# Side-chain chemistry at a nanobody interface with bacterial ribonuclease P protein

## The site and the starting complex

A protein surface that mixes positive charges with exposed hydrophobic groups poses a double problem: a binder must cover the nonpolar parts while leaving the charges either paired or in water. The protein component of bacterial ribonuclease P presented such a surface to a nanobody. All structures and binding changes described here were predicted by computation, and none was observed experimentally.

Target sequence: MLPRSHRLNKKQDIEKVFRFGRSVYVGNLGLRLAPNKLPVSRFTVVVSLKVSKKAVERNRLKRRLREILRQEIMPAVKNGIDGLILTQKPLLELSFDELKQQTITLFKKARLI

Starting nanobody: QVQLQESGGGLVQAGGSLRLSCAASGTIDSNSSSGWYRQAPGKERELVAGIIRSGTTEYADSVKGRFTISRDNAKNTVYLQMNSLKPEDTAVYYCAVLNFRYGGDIDFTEYWGQGTQVTVSS

Predicted starting complex, target first:
């Protein structure tokens, strides 16, 4: 789980990033991002009903992505960014290592690490 | 069945004005985050103007000072006022509305209209 100060969780802040942010994609994993005015970067993982109607599957994907963020991304990520991690159904089929590698590649492509 | 309906497009001479409307129906709340996008032939779809729940707006640099996004919550409708139109504004214009599902999960769906053609002749 990300520390509280690194969680992007208010609807208004999420709407701003979604509508006005720029996008980067690697496979079925996306990152929508915009500058914030904070000394830290904040993230949220979005897994919609279009990805799975089963809460167990959605929660598993969220947990895996949050763990990858904590382990691989947060120690090195540039500060001052709000980001939405966007997901599509084929991600449910990936191994943890495949998901991790795609997430690292995504953040490098976004030039955040 | 029809979720977002654009109207107001058409042919206009350079320097003219058009007002696009996007009427939302069903469970879609246009007071949520809304945007107008455009796509010219052979080009990628781009955000033209957006408005979020708080009322904050943003515009593409190419339209700043000429276009205004607004909404009428009573009519569940989002508008794009387009003034001082130029031939490079020619495109299909799409509206999009971001609908949040309320609950324990952060979940949202973006709905899109069918598009309306705007053609600006020189």
């Amino acid at each position: 789980m990300l520390p509280r100060s690194h969680r992007l969780n208010k609807k208004q802040d999420i709407e701003k990033v979604f509508r006005f942010g720029r996008s980067v994609y690697v496979g079925n994993l996306g990152l929508r991002l915009a500058p914030n005015k904070l000394p830290v970067s904040r993230f949220t993982v979005v897994v919609s009903l279009k990805v799975s109607k089963k809460a167990v599957e959605r929660n598993r994907l969220k947990r895996r992505l949050r763990e990858i963020l904590r382990q691989e991304i947060m120690p090195a990520v540039k500060n001052g960014i709000d980001g939405l991690i966007l997901t599509q159904k084929p991600l449910l089929e990936l191994s943890f290592d495949e998901l991790k590698q795609q997430t690292i590649t995504l953040f490098k492509k976004a030039r955040l690490i | 069945q029809v979720q977002l309906q654009e109207s107001g497009g058409g042919l206009v001479q350079a320097g003219g004005s058009l007002r696009l409307s996007c009427a939302a129906s069903g469970t879609i709340d246009s007071n949520s985050s809304s945007g107008w996008y455009r796509q010219a032939p052979g080009k990628e779809r781009e955000l033209v103007a957006g408005i979020i729940r708080s009322g904050t707006t943003e515009y593409a640099d190419s339209v700043k000072g000429r276009f205004t996004i607004s909404r009428d919550n009573a009519k569940n409708t989002v508008y794009l006022q387009m003034n001082s139109l130029k031939p490079e504004d020619t495109a299909v214009y799409y509206c999009a509305v971001l609908n949040f599902r309320y609950g324990g999960d952060i979940d949202f769906t973006e709905y899109w209209g069918q598009g309306t053609q705007v053609t600006v002749s020189s």

Residues were numbered sequentially along each chain, without an antibody numbering scheme. The site centred on a target helix bearing Lys11, Gln12, Ile14, Glu15, Lys16, Phe18, Arg19 and Phe20. The nanobody's CDR1 and CDR2 loops met this helix, while CDR3 also reached the target's strand residue Val46, loop residues Ser48 and Leu49, and helical Arg58 and Lys62. Each round introduced mutations into the working design, the best nanobody so far, and was judged against it.

## CDR1 and CDR2 against the target helix

Round 1 changed serine 33 to methionine in CDR1 and isoleucine 52 to lysine in CDR2, and the variant scored about level with the starting design. Ser33 had hydrogen-bonded to target Arg19, whereas methionine only rested against it. Lys52 traded isoleucine's packing on target Glu15, Lys16 and Phe20 for a salt bridge to Glu15, close to the like charge of Arg19. The nanobody shifted and its Glu58 paired with Arg19, so gains may have offset losses. Neither mutation was kept.

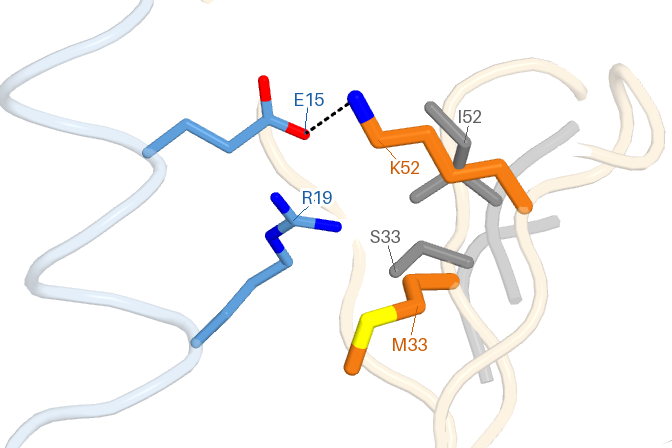
Serine 33 to methionine and isoleucine 52 to lysine near target Glu15 and Arg19, with the old binder laid onto the new pose (old side chains gray, new ones orange, target residues blue). Here and below, any dashes link polar atoms that lie close in one sampled model; the text goes by what most predictions agree on, which may be fewer bonds.

In round 2, serine 33 to aspartate scored far below the working design. Aspartate formed a salt bridge with target Arg19, but serine's hydrogen bonds disappeared, the pose moved, and framework Tyr37 lost its own bond to that arginine. Charge pairing apparently did not compensate for the disturbed arrangement.

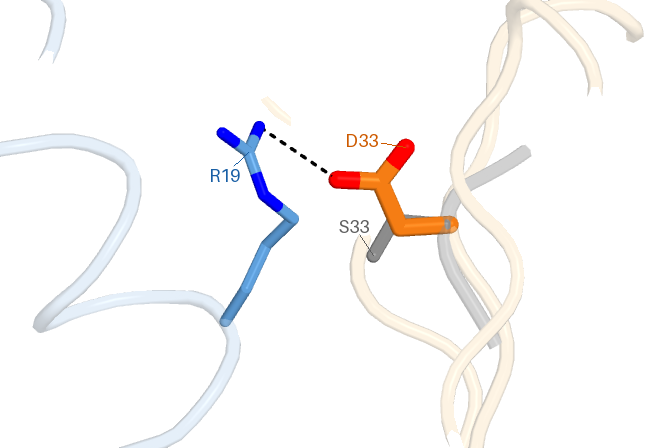
Serine 33 to aspartate beside target Arg19, with the old binder laid onto the new pose.

Round 3 combined isoleucine 52 to lysine with tyrosine 102 to arginine in CDR3, and was expected to give a weaker binder. This time Lys52 only grazed target Glu15 and Arg19, and Arg102 found no lasting partner where tyrosine had lain against target Lys11. The nanobody shifted, breaking the bonds from Ser33 and Tyr37 to Arg19. Added positive charge may have been a poor exchange for packing on this basic surface.

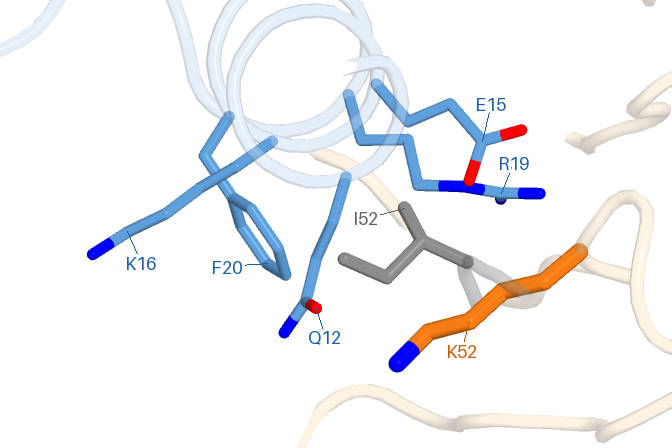
Isoleucine 52 to lysine among target Gln12, Glu15, Lys16, Arg19 and Phe20.

## Around target Arg19 and the hydrophobic patch

Glycine 35 to tyrosine in CDR1 and alanine 96 to glutamate in CDR3, tested together in round 4, were expected to hurt binding severely. Both original residues had sat at the edge of target Arg19. No reliable complex was predicted for the variant, so crowding by the larger side chains remained only a possibility.

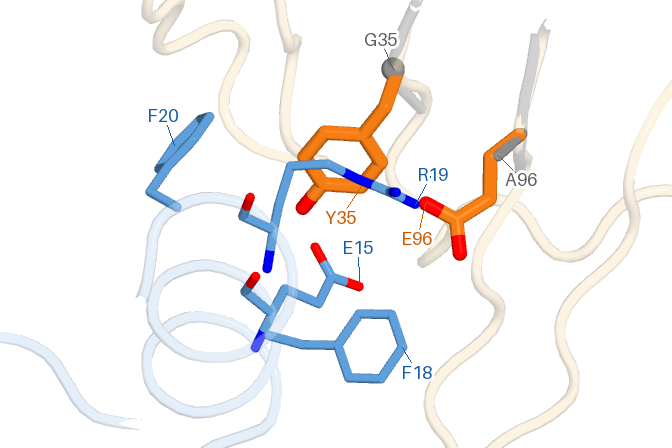
Glycine 35 to tyrosine and alanine 96 to glutamate near target Glu15, Phe18, Arg19 and Phe20, with the variant laid onto the earlier pose.

Round 5 changed serine 32 to glutamate and serine 34 to glycine in CDR1, along with isoleucine 106 to aspartate in CDR3, and scored far below the working design. The serines had only brushed target Glu15 and Arg19, respectively, while Ile106 had packed against Ile14. A carboxylate would suit that hydrophobic contact poorly, but the variant's placement was too uncertain to show a cause.

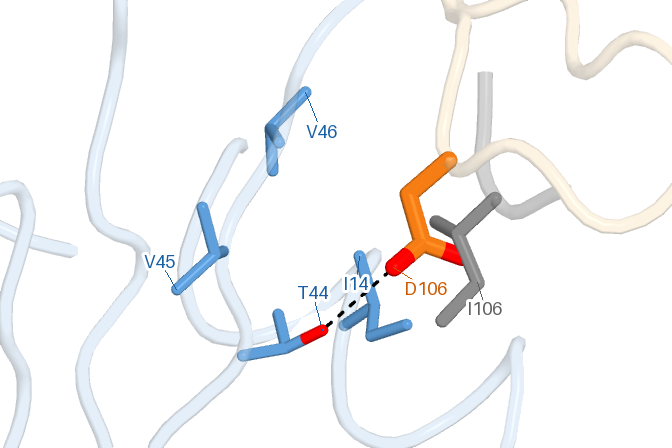
Isoleucine 106 to aspartate near target Ile14, Thr44, Val45 and Val46.

In round 6, serine 34 to threonine and phenylalanine 108 to tyrosine in CDR3 gave what was expected to be a stronger binder. Thr34 remained marginal to target Arg19, and Tyr108 preserved the aromatic packing on target Phe18 and Val46. The differences lay elsewhere: the nanobody's Ile52, Leu98 and Ala96 backbone engaged Arg19, although its Leu47 lost that contact. These conservative mutations may have adjusted the fit, and both entered the working design.

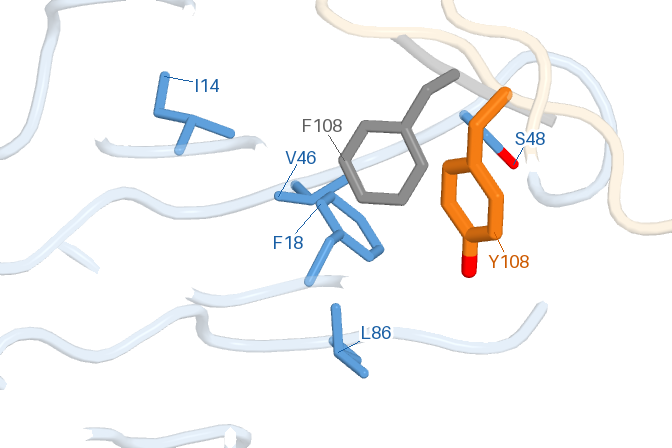
Phenylalanine 108 to tyrosine among target Ile14, Phe18, Val46, Ser48 and Leu86.

Round 7 introduced serine 33 to threonine, threonine 57 to asparagine in CDR2, and isoleucine 106 to valine, yielding a much weaker predicted binder. Despite its hydroxyl, Thr33 lacked serine's bonds to target Arg19. Asn57 lost a faint contact with target Phe20, and the shorter Val106 reached Ile14 but no longer Val46. The pose also shifted, and the damage could not be assigned to one mutation.

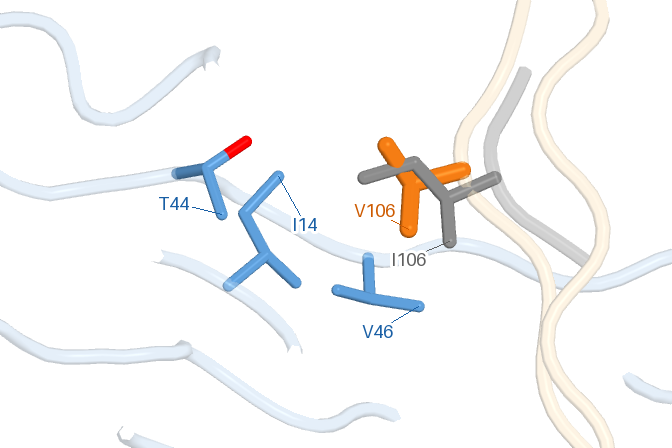
Isoleucine 106 to valine near target Ile14, Thr44 and Val46.

Serine 33 to glycine, alone in round 8, was expected to hurt. Glycine made neither of serine's hydrogen bonds to target Arg19, and the nanobody's Ala96 and Leu98 also lost contact with it. Serine therefore seemed to contribute through its bonding as well as its small size.

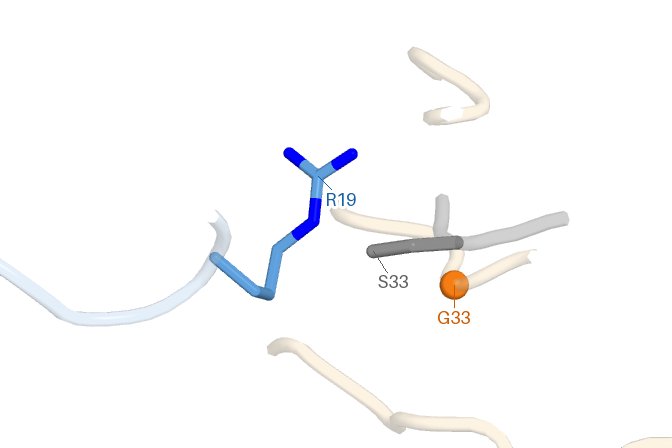
Serine 33 to glycine beside target Arg19.

## The CDR2 face

Round 9 changed threonine 56 to isoleucine, which scored above the working design and was carried forward. Threonine had only skimmed target Lys16 and Phe20, whereas isoleucine packed against Gln12 and Lys16. The nanobody's Ser54 gained a hydrogen bond to Gln12, while its Arg53 lost a salt bridge to Glu15. Long polar side chains have nonpolar stems, and covering these probably contributed to the gain.

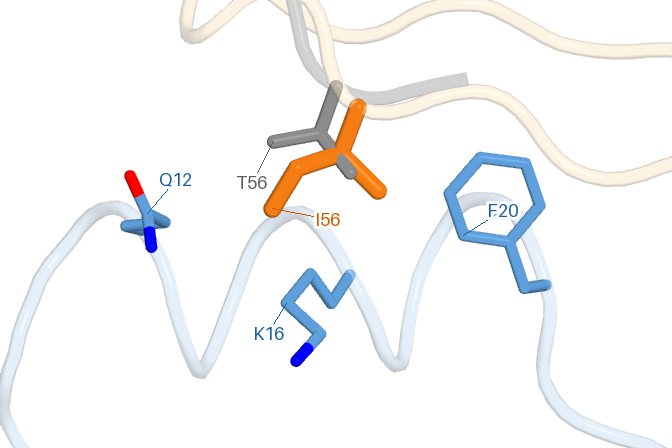
Threonine 56 to isoleucine near target Gln12, Lys16 and Phe20.

The reverse exchange in round 10, isoleucine 52 to threonine, was expected to hurt greatly. Isoleucine had spanned target Glu15, Lys16, Arg19 and Phe20, but threonine reached only Arg19. The nanobody moved, losing the hydrogen bonds from Tyr37 to Arg19 and from Ser54 to Gln12. The smaller, more polar side chain probably covered too little of the helix to hold the pose.

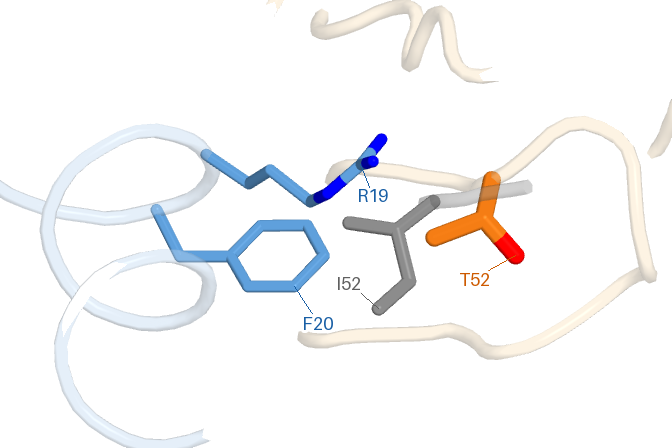
Isoleucine 52 to threonine near target Arg19 and Phe20, with the old binder laid onto the new pose.

## CDR3 and its neighbouring loops

Round 11 made three CDR3 mutations, alanine 96 to glutamate, tyrosine 102 to arginine and aspartate 107 to arginine, and scored far below the working design. Glu96 kept the backbone bond to target Arg19 and added a salt bridge. Arg102, however, lost tyrosine's contacts with target Lys11 and Glu15. Arg107 gave up aspartate's hold on target Ser48 and Leu49 and lay near the like charge of Arg58. Lost contacts and repulsion plausibly outweighed the new ion pair.

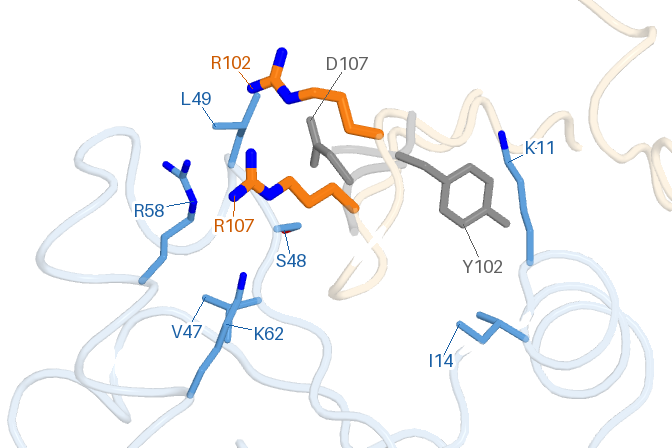
Aspartate 107 to arginine and tyrosine 102 to arginine near target Lys11, Ile14, Ser48, Leu49, Arg58 and Lys62.

A much weaker binder was expected from round 12, which changed threonine 34 to isoleucine, glutamate 58 to aspartate in CDR2, and aspartate 107 to glutamate. Asp58 still touched target Phe20, and Glu107 retained the contacts with Ser48 and Leu49, while Ile34 lost a marginal one with Arg19. These small local differences did not explain the result, although the pose shifted and broke bonds from the nanobody's Tyr37 and Ser33 backbone to Arg19.

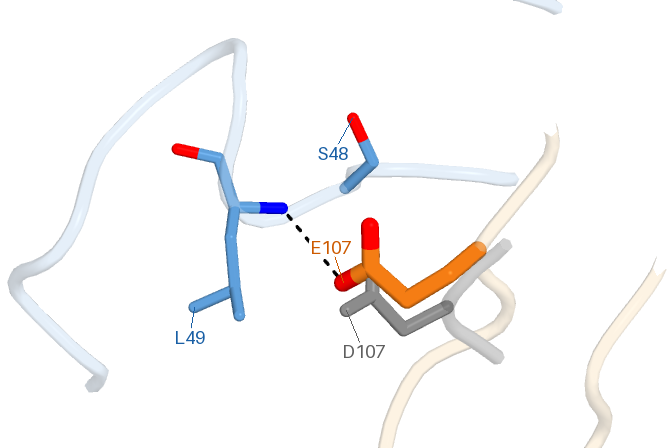
Aspartate 107 to glutamate beside target Ser48 and Leu49.

Round 13 combined serine 33 to arginine, glycine 35 to tyrosine and tyrosine 102 to isoleucine, and scored far below the working design. Arg33 replaced hydrogen bonds to target Arg19 with a nearby positive charge, and Tyr35 pressed against the same residue. Ile102 packed on target Lys11, Ile14, Glu15 and Phe18 but lost tyrosine's hydrogen bond to Glu15. In the shifted pose, that broader packing seemingly could not offset the disruption around Arg19.

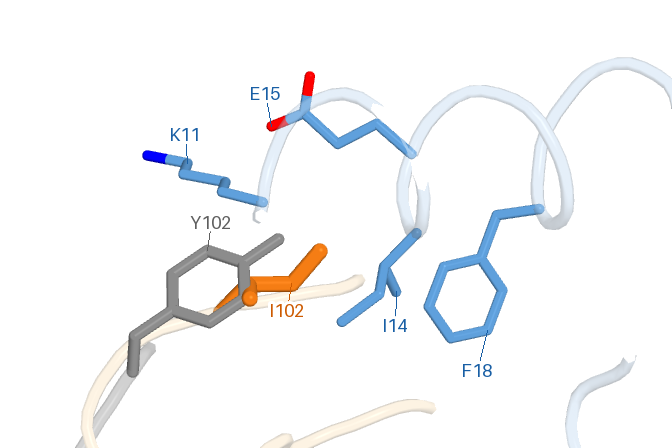
Tyrosine 102 to isoleucine among target Lys11, Ile14, Glu15 and Phe18.

In round 14, leucine 98 to lysine in CDR3 was expected to hurt severely. Leucine had packed against target Phe18 and Arg19, and the variant yielded no trustworthy pose. Placing a positive charge in a nonpolar contact beside an arginine was the likely difficulty.

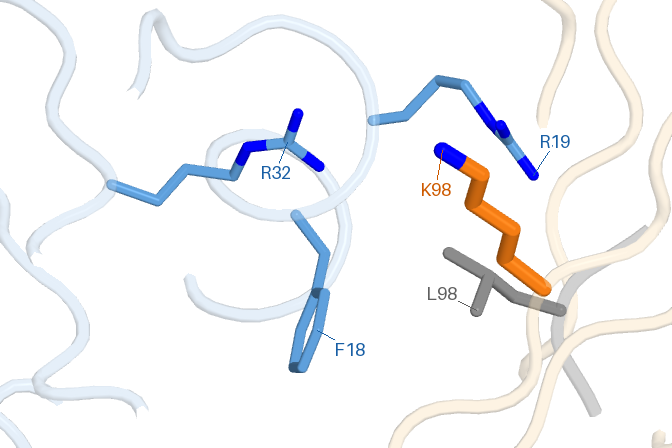
Leucine 98 to lysine near target Phe18, Arg19 and Arg32, with the variant laid onto the earlier pose.

Round 15 changed arginine 53 to histidine in CDR2, with aspartate 107 to glutamate and glutamate 110 to tryptophan in CDR3, and was expected to help. Arg53 had hardly touched target Glu15, whereas His53 made a backbone hydrogen bond to it. Glu107 again preserved aspartate's contacts. Glu110 had lacked a stable partner, but tryptophan packed against target Phe18, Arg19 and Arg32, as suits a broad ring that can lie against both aromatic and guanidinium groups. Their separate contributions were unresolved, and all three joined the working design.

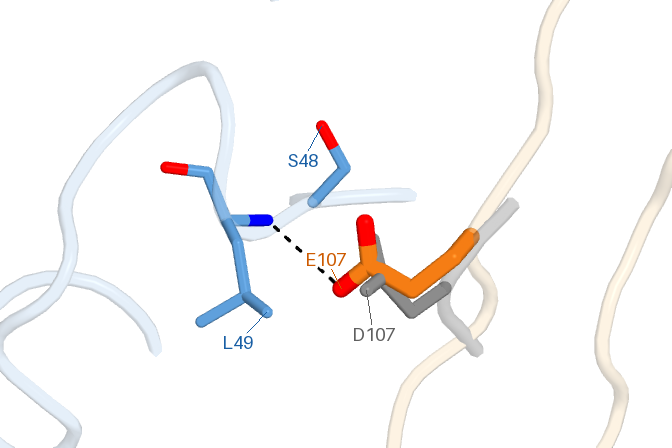
Aspartate 107 to glutamate at target Ser48 and Leu49.

Round 16 introduced serine 54 to valine in CDR2, with phenylalanine 100 to arginine and glutamate 107 to phenylalanine in CDR3, and scored far below the working design. Ser54 had hydrogen-bonded to target Gln12, Phe100 had covered Glu15 and Phe18, and Glu107 had bonded to the Leu49 backbone. Each replacement changed the chemistry sharply, but with no dependable structure their effects could not be traced.

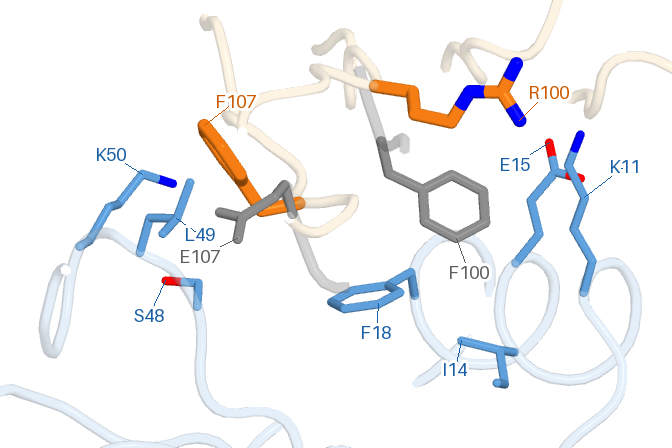
Phenylalanine 100 to arginine and glutamate 107 to phenylalanine near target Lys11, Glu15, Phe18, Ser48 and Leu49, with the variant laid onto the earlier pose.

## The whole interface

The best design came from round 15 and carried Thr34, His53, Ile56, Glu107, Tyr108 and Trp110. It scored far above the starting nanobody, and its interface was predicted with confidence.

Final nanobody: QVQLQESGGGLVQAGGSLRLSCAASGTIDSNSSTGWYRQAPGKERELVAGIIHSGITEYADSVKGRFTISRDNAKNTVYLQMNSLKPEDTAVYYCAVLNFRYGGDIEYTWYWGQGTQVTVSS

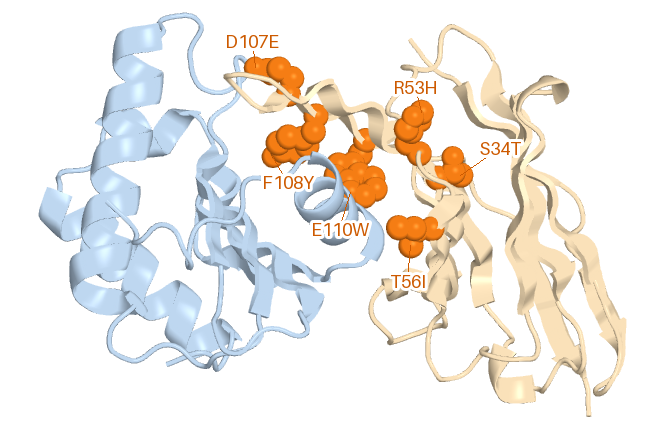
The final complex, with the target in pale blue, the binder in pale orange and side chains differing from the start as orange spheres.

The predictions favored hydrogen bonds to target Arg19 from the nanobody's Ser33, Tyr37 and Ala96 backbone, surrounded by nonpolar packing. Isoleucines at binder positions 52 and 56 covered the target helix, while Leu98, Phe100, Ile106, Tyr108 and Trp110 gathered around target Phe18 and its neighbours. At the edges, the nanobody's Ser54 bonded to Gln12, Tyr102 lay against Lys11 and Ile14, and Asp105 paired with Arg58 and Lys62. Either aspartate or glutamate at position 107 held the target loop at Leu49.

The predictions disfavored a smaller polar residue at binder position 52, positive charge at 98 and, less certainly, added arginines in CDR3 or bulk at 35. Replacing Ser33 never helped, and broke even only as methionine alongside Lys52, in a different pose. Although the target was basic, variants that placed a new carboxylate beside Arg19 all scored lower, and the predicted gains came from designs that extended packing while preserving the hydrogen bonds to that arginine.